# Side-chain recognition between a minibinder and a DinB-like protein

The target was a DinB-like domain-containing protein from the FCB group of bacteria. Its binding site combined largely nonpolar helical surfaces with neighboring strands and proline-bearing loops.

Target sequence: MQSGTSSERSGLAKRFGEVEREVADFFSSLRDDEFVHRVNDAWTPAEHLHHLNIGVSAVAKALGYPKLLPRVLFGRARGPSRTFEAVRDTYRGLLAGGGGATGAYVPPRDDPAAAQVPAHREALLARWGRVNARLVAAAESWTDAHLDRIRLPHPILGKLTVREMLFFTLYHNTHHVAAAKRRLDRFRSET

Starting 65-residue minibinder: PETPDEAEIDLFYYFLYDPAADGIPRDEVHAIVLDAPARGLDSLPPDVRRRFEAWRAAGRPSVSP

The predicted pose of the binder on its target:
Amino acid sequence: MQSGTSSERSGLAKRFGEVEREVADFFSSLRDDEFVHRVNDAWTPAEHLHHLNIGVSAVAKALGYPKLLPRVLFGRARGPSRTFEAVRDTYRGLLAGGGGATGAYVPPRDDPAAAQVPAHREALLARWGRVNARLVAAAESWTDAHLDRIRLPHPILGKLTVREMLFFTLYHNTHHVAAAKRRLDRFRSET
Amino acid sequence: PETPDEAEIDLFYYFLYDPAADGIPRDEVHAIVLDAPARGLDSLPPDVRRRFEAWRAAGRPSVSP
């Protein structure tokens, strides 16, 4: 699937739905003690999901701004949006180069009492459904021209077109599930 | 000392990423973000400025790659 097909709005909405389900299925599948277990100083599964909620919510909110606002603040793109793969590979390269990779960040503390873990997970998963629905709904009002012309800032990647930010968000969601899975596999092998 | 562009970008991030900012009405947020480049951070409502500065001092905990 190349950038042309992955850049179509219906293809993006379908991909966001697939990734939303993948994320929800993974975090729903964990035992309560697994959901909040910290391996060394790494993020817990709860913290990964919390972080993803914040990220998707931020992009959904940004797409809800009047389009003039990001255009004035961040200018217009001068060329076509990069492909999904180019955005992914640039981000992976920056992380591998030490640009705020593991250990460099202190994750948000998310340490519920054991009795509160089921309600905490339910709230995070309910939020996950809402923020993804908001993102997809907000994206529906954006034409392809707007997606490729208007830019948003990214703390590591710099200014991205809105399409590139959506590609980043898709990858970022799967990236954090993979990270959480690696920590979970380690926990399970040690117990 | 930071430049106005850095603080203005951080303010944009604050309203997007920090859940505590969700309680501020959307029209007010949009007006604040539009005005910040011209009027500076001293023009922010005092409670917004305190929360924003606390968020920045904490290392922008809501924003992570």
């Amino acid at each position: 699937m190349q950038s042309g097909t992955s850049s179509e709005r219906s293809g993006l909405a379908k991909r966001f739905g697939e990734v939303e389900r993948e994320v929800a299925d993974f975090f729903s599948s964990l035992r309560d003690d697994e959901f909040v277990h910290r391996v060394n100083d790494a993020w817990t599964p709860a913290e990964h999901l919390h972080h993803l909620n914040i990220g998707v919510s931020a992009v959904a909110k940004a797409l809800g701004y009047p389009k003039l606002l990001p255009r004035v603040l961040f200018g217009r793109a001068r060329g076509p949006s990069r492909t999904f793969e180019a955005v992914r590979d640039t981000y992976r390269g920056l992380l591998a180069g030490g640009g705020g990779a593991t250990g460099a960040y202190v994750p948000p503390r998310d340490d519920p009492a054991a009795a509160q873990v089921p309600a905490h997970r339910e709230a995070l998963l309910a939020r996950w459904g809402r923020v993804n629905a908001r993102l997809v709904a907000a994206a529906e009002s954006w034409t392809d021209a707007h997606l490729d012309r208007i830019r948003l800032p990214h703390p590591i990647l710099g200014k991205l077109t809105v399409r590139e930010m959506l590609f980043f968000t898709l990858y970022h969601n799967t990236h954090h599930v993979a990270a959480a899975k690696r920590r979970l596999d380690r926990f399970r092998s040690e117990t | 000392p930071e430049t106005p562009d850095e603080a203005e970008i951080d303010l944009f991030y604050y309203f997007l990423y920090d859940p505590a900012a969700d309680g501020i009405p959307r029209d007010e947020v949009h007006a604040i973000v539009l005005d910040a480049p011209a009027r500076g951070l001293d023009s922010l409502p005092p409670d917004v400025r305190r929360r924003f500065e606390a968020w920045r001092a904490a290392g922008r905990p809501s924003v992570s790659p």

All structures and effects of sequence changes were computed, not measured. Each variant was made from, and compared with, the best design so far, called the baseline.

## The nonpolar faces of helices 1 and 3

F12V/S64L changed the binder's Phe12, which lay in helix 1 against target Tyr65, Leu69, Phe74, Leu152 and Pro153, and Ser64, a loop residue without a steady partner. Predicted binding dropped. No reliable binding mode emerged; valine may have underfilled the site, but the two effects were inseparable.

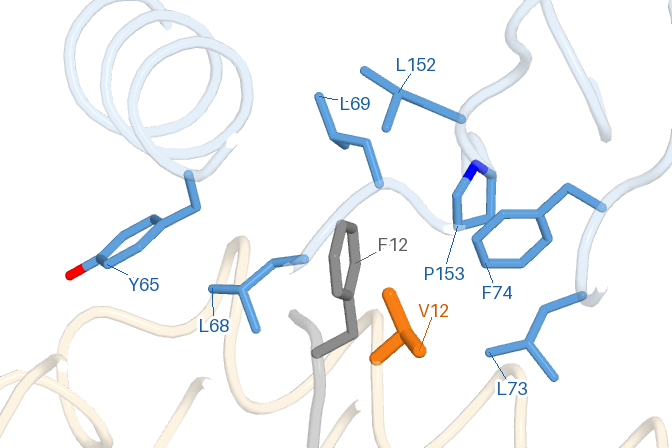
F12V near target Tyr65, Phe74 and Pro153, with the old side chain gray, the new one orange and target residues blue. Throughout, dashed lines are the polar contacts of just the one model drawn; only those that persist from model to model count as bonds in the text.

L34F replaced a helix 3 leucine resting on target Leu69. When it was modeled, the complex was destabilized. The binder's placement became uncertain, perhaps because the rigid ring fitted less well than leucine.

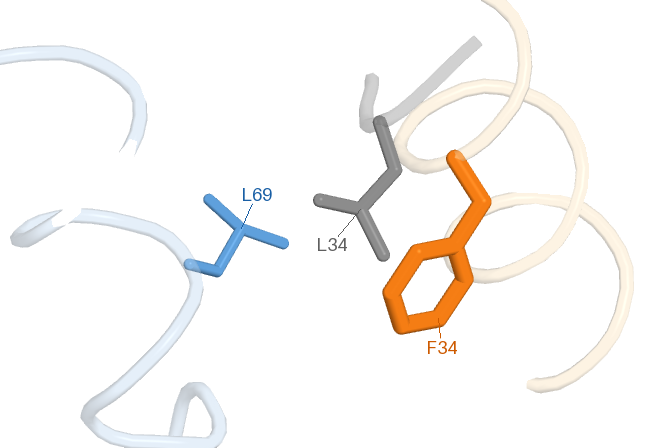
L34F, overlaid on the baseline pose, beside target Leu69.

F12I, alone, removed the ring lying among target Tyr65, Phe74 and their neighbors. Computed binding deteriorated. No dependable arrangement was found, suggesting that a nonpolar but smaller, branched side chain could not stand in for phenylalanine.

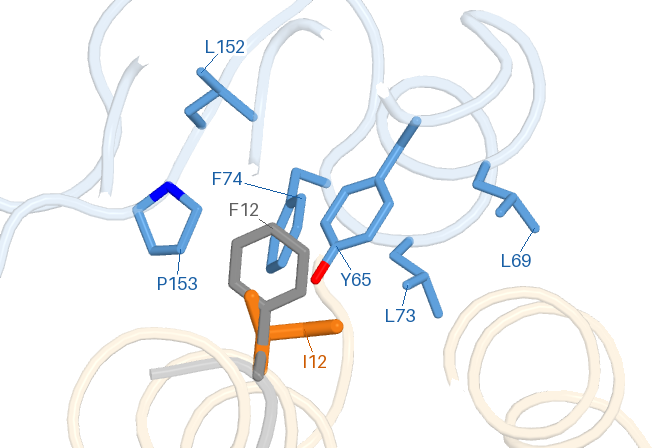
F12I among target Tyr65, Phe74 and Leu152.

L16Q altered a helix 1 leucine that touched target Ala58, Lys61, Ala62 and Tyr65 and hydrogen-bonded through its backbone to Lys61. Affinity was predicted to fall. The new contacts were uncertain, but burying a polar amide there was probably costly.

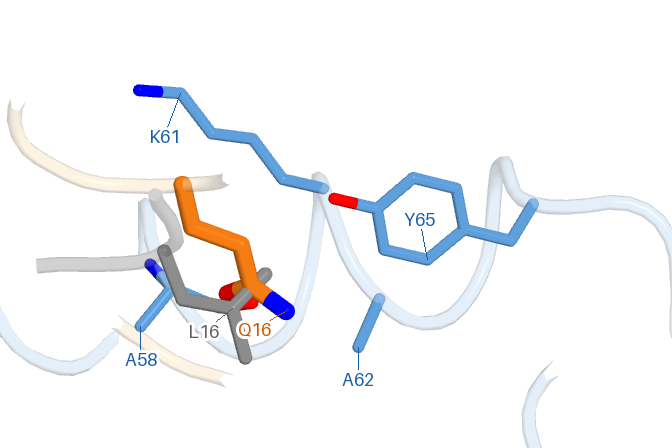
L16Q beside target Ala58, Lys61, Ala62 and Tyr65.

## The C-terminal loop and the polar contacts

S62N enlarged a loop residue lying against target Ile54. Predicted binding rose, and this variant replaced the starting design as the baseline. Asn62 kept the same partner, while binder Val33 gained contact with target Leu69. No new hydrogen bond explained the advantage.

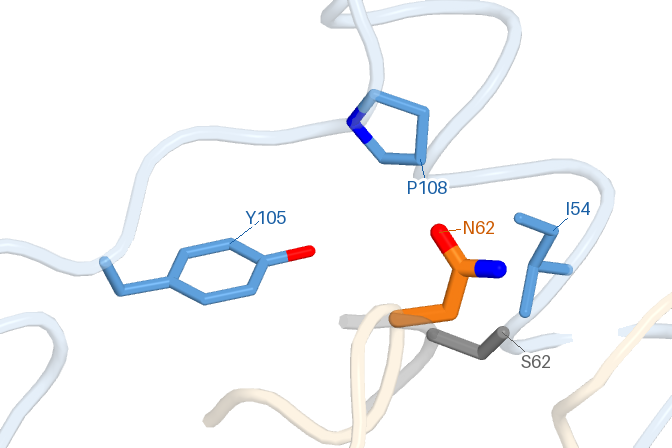
S62N near target Ile54, Tyr105 and Pro108.

Y13F/D22L changed Tyr13 in helix 1, which leaned on target Pro153 and Pro155, and Asp22 in helix 2, which formed a salt bridge with target Lys61. The modeled complex was greatly destabilized and lacked a well-defined geometry. Losing the hydroxyl, the charge pair or both could have been responsible.

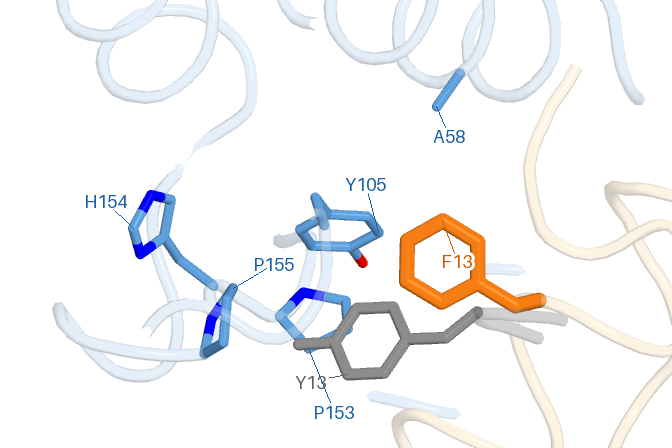
Y13F near target Pro153, His154 and Pro155.

V63K replaced a loop valine in contact with target Pro155. Computed binding deteriorated sharply. The binder could not be placed reliably; a long, charged side chain plausibly suited the nonpolar proline ring poorly.

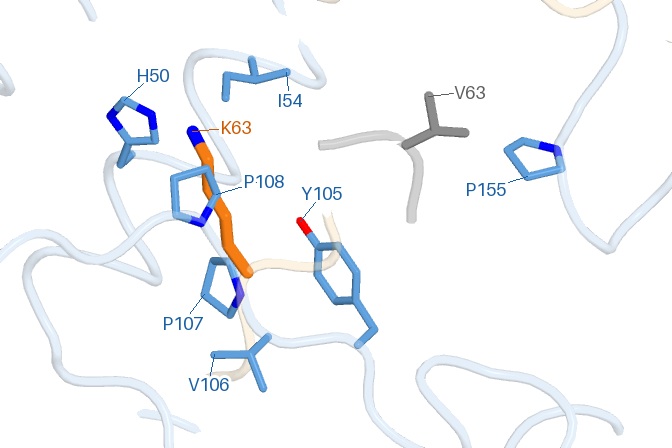
V63K, overlaid on the baseline pose, near target Tyr105 and Pro155.

## The helical core and its margins

E8I changed a helix 1 glutamate that had no consistent target contact. Affinity was predicted to rise greatly, making this the baseline. Ile8 only grazed target Leu73, but new packing appeared nearby, including binder Ile9 against target Pro153. Removing a charge beside a nonpolar surface may have helped seat the helix.

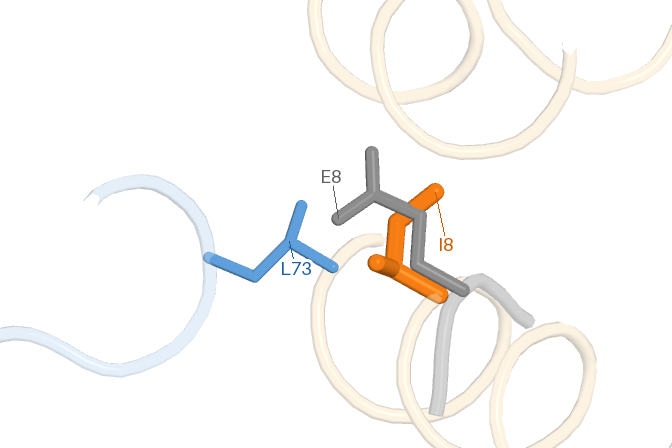
E8I beside target Leu73.

F12I/R26P altered Phe12, still in its nonpolar cluster, and Arg26 in helix 3, which brushed target Gly64. Predicted binding dropped. Ile12 retained only target Phe74, and binder Tyr13 lost a hydrogen bond to the backbone of target Pro153. New backbone hydrogen bonds from binder Phe15 and Pro65 to target Lys61 and His51, respectively, apparently did not compensate.

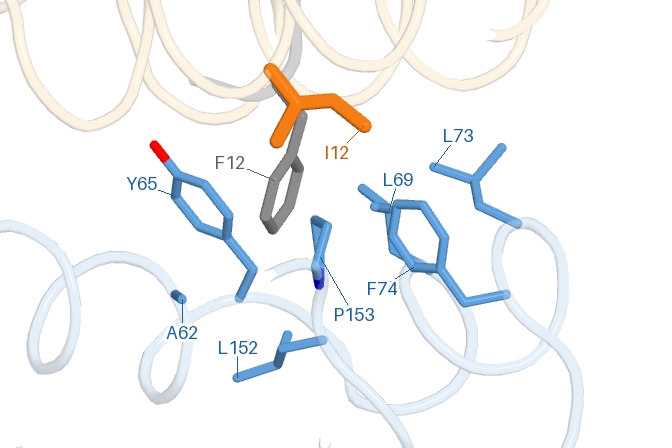
F12I among target Ala62, Tyr65, Phe74 and Pro153.

## The loop tip and the start of helix 3

S64A removed the hydroxyl of a loop serine that by then hydrogen-bonded to target His51 and touched target Tyr105. The modeled complex was essentially unaffected, and the substitution was not kept. Alanine still met Tyr105, suggesting that the hydrogen bond contributed little.

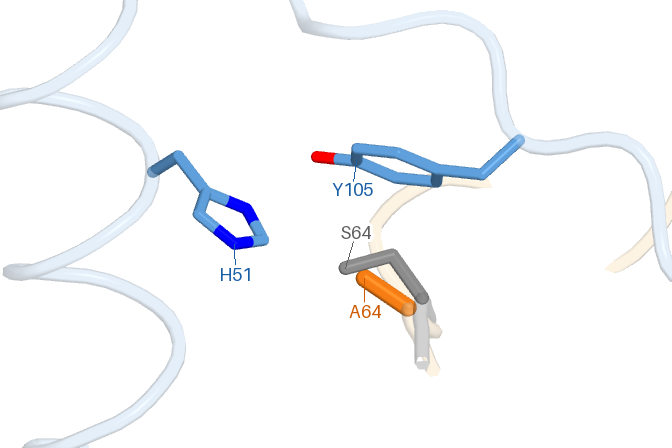
S64A beside target His51 and Tyr105.

P65H replaced the binder's terminal proline, which rested on target Ile156 and made a backbone hydrogen bond to target Tyr91. Computed binding deteriorated markedly. No trustworthy placement remained; proline's compact, constrained ring may have helped position the chain end.

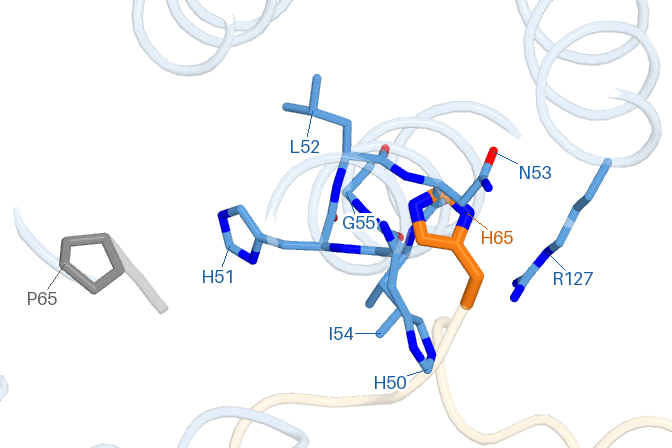
P65H, overlaid on the baseline pose, near target His51 and Ile54.

R26P, now alone, removed the arginine that skimmed target Gly64. Affinity was predicted to hold steady, and the baseline stood. Pro26 had no lasting contact, and its tolerance pointed to F12I as the likely liability in the earlier pair.

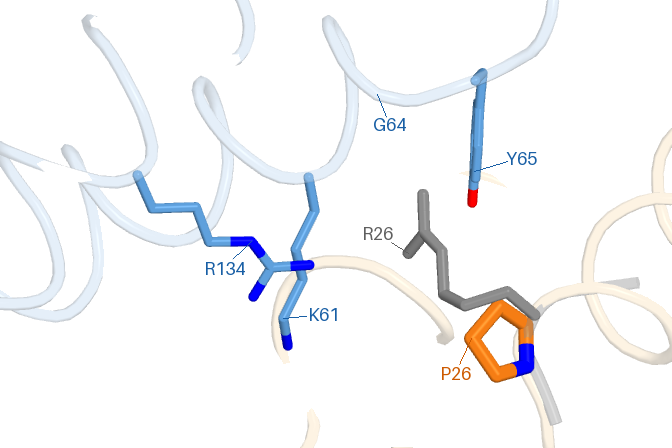
R26P near target Lys61, Gly64 and Tyr65.

## The aromatic flank of helix 1

F15A truncated a phenylalanine that only lightly touched target Lys61 and Tyr65. Predicted binding dropped steeply. Alanine kept those glancing contacts, but binder Phe12 lost its packing against target Leu69. The ring may have supported the binder's own structure, a role that target contacts would not reveal.

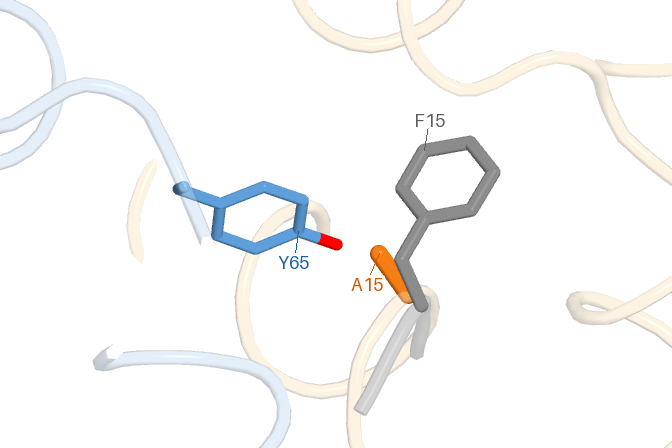
F15A beside target Tyr65.

Y17W enlarged a ring lying on target Ile54 and Ala58. When it was modeled, the complex was strongly destabilized. Tryptophan kept both partners, while binder Leu34 lost contact with target Leu69. The bulkier indole possibly shifted the binder, although local contacts did not explain so large an effect.

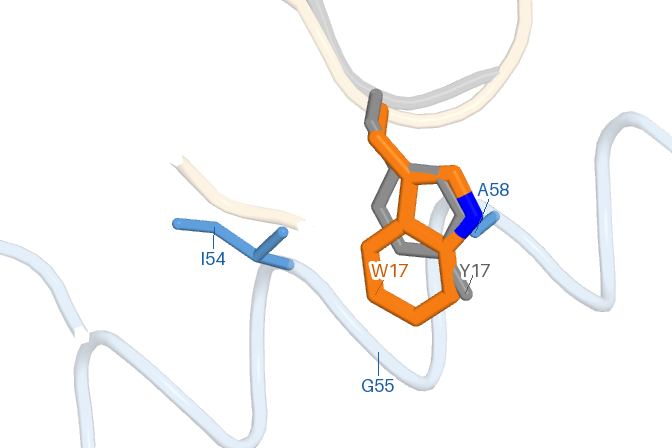
Y17W beside target Ile54, Gly55 and Ala58.

## Helix 3 and the adjoining core

V33L/P37K changed the binder's Val33, which touched target Leu69 and Leu73, and Pro37, which also met Leu73. Computed binding improved, and both substitutions entered the baseline. Leu33 kept valine's partners, while Lys37 lay against target Val72 and Leu73 and hydrogen-bonded to the latter's backbone. Binder Asp5 gained a salt bridge with target Lys159, and binder Ile8 and Ile9 settled against target Leu73 and Phe74, respectively, although Phe12 lost target Leu69. Longer side chains may have extended the interface, but neither substitution could be credited alone.

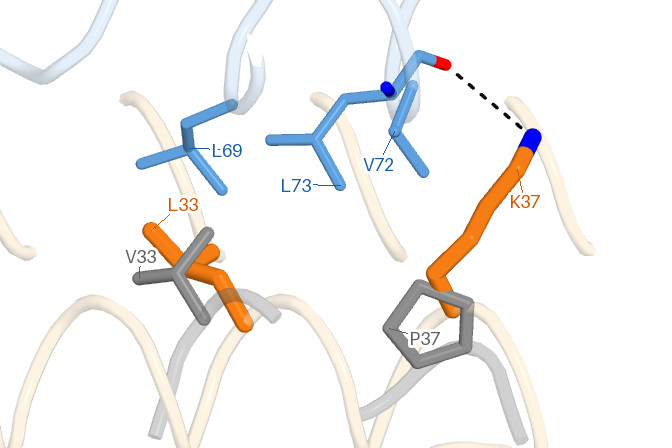
V33L/P37K beside target Leu69, Val72 and Leu73.

H30T/N62S replaced a helix 3 histidine spanning target Tyr65, Pro66 and Leu69, and restored serine beside target Ile54. Affinity was expected to stay about level, and the pair was not retained. Thr30 reached only Leu69, while Ser62 still touched Ile54. Neither histidine nor asparagine seemed essential here, though opposing effects could have canceled.

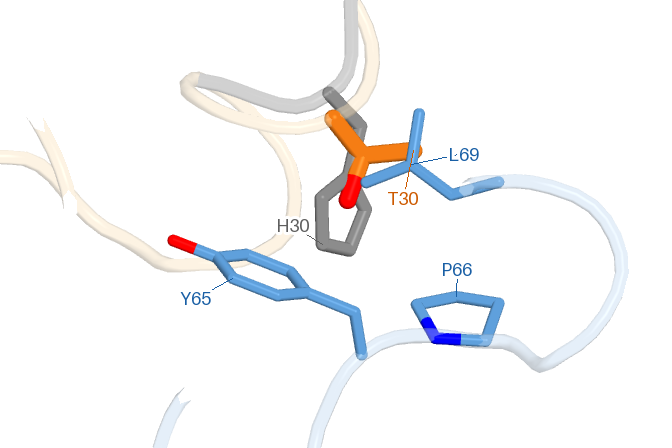
H30T beside target Tyr65, Pro66 and Leu69.

F12V/L33V shortened the binder's Phe12, then touching target Ala62, Tyr65, Leu73, Phe74, Leu152 and Pro153, and its Leu33, which met target Leu69 and Leu73. Predicted binding dropped greatly. Val33 kept its partners, but Val12 reached only Phe74, and the binder lost its Asp5 salt bridge and Lys37 hydrogen bond. An underfilled core was the likeliest cause, consistent with the other position 12 variants, though L33V may have contributed.

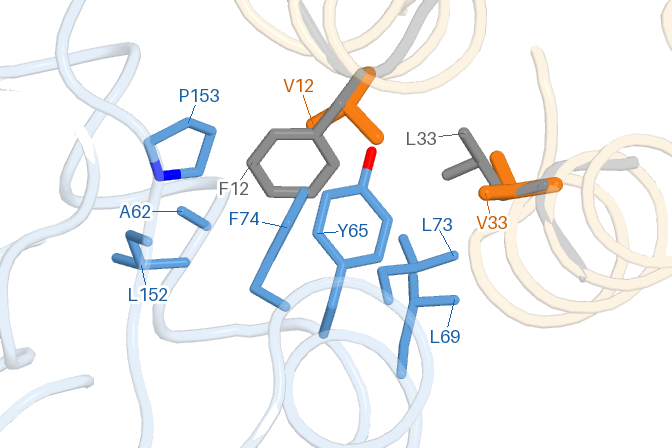
F12V/L33V among target Tyr65, Leu69, Leu73 and Phe74.

## The interface as a whole

The best design carried E8I/V33L/P37K/S62N. Its interface was modeled with confidence, and its predicted binding far exceeded that of the start.

Its sequence: PETPDEAIIDLFYYFLYDPAADGIPRDEVHAILLDAKARGLDSLPPDVRRRFEAWRAAGRPNVSP

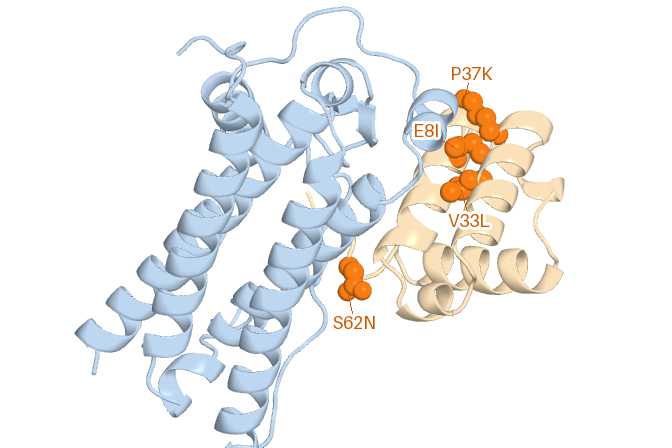
The final complex, with the target pale blue, the binder pale orange and side chains differing from the start shown as orange spheres.

The predictions favored a nonpolar helix 1 face: a broad ring at position 12, leucine at 16 against target Ala58 and Ala62, and isoleucine rather than glutamate at 8. They also favored keeping binder Phe15, Tyr17 and, judged only as a pair, Tyr13 and Asp22. In helix 3, Leu34 and the combination of Leu33 with Lys37 suited target Leu69, Val72 and Leu73, while the loop fared best with compact, nonpolar Val63 and Pro65.

Binder positions 26 and 64 tolerated proline and alanine, respectively. The predictions disfavored smaller side chains at 12 and 15, bulkier aromatics at 17 and 34, and polar or charged replacements at 16, 63 and 65.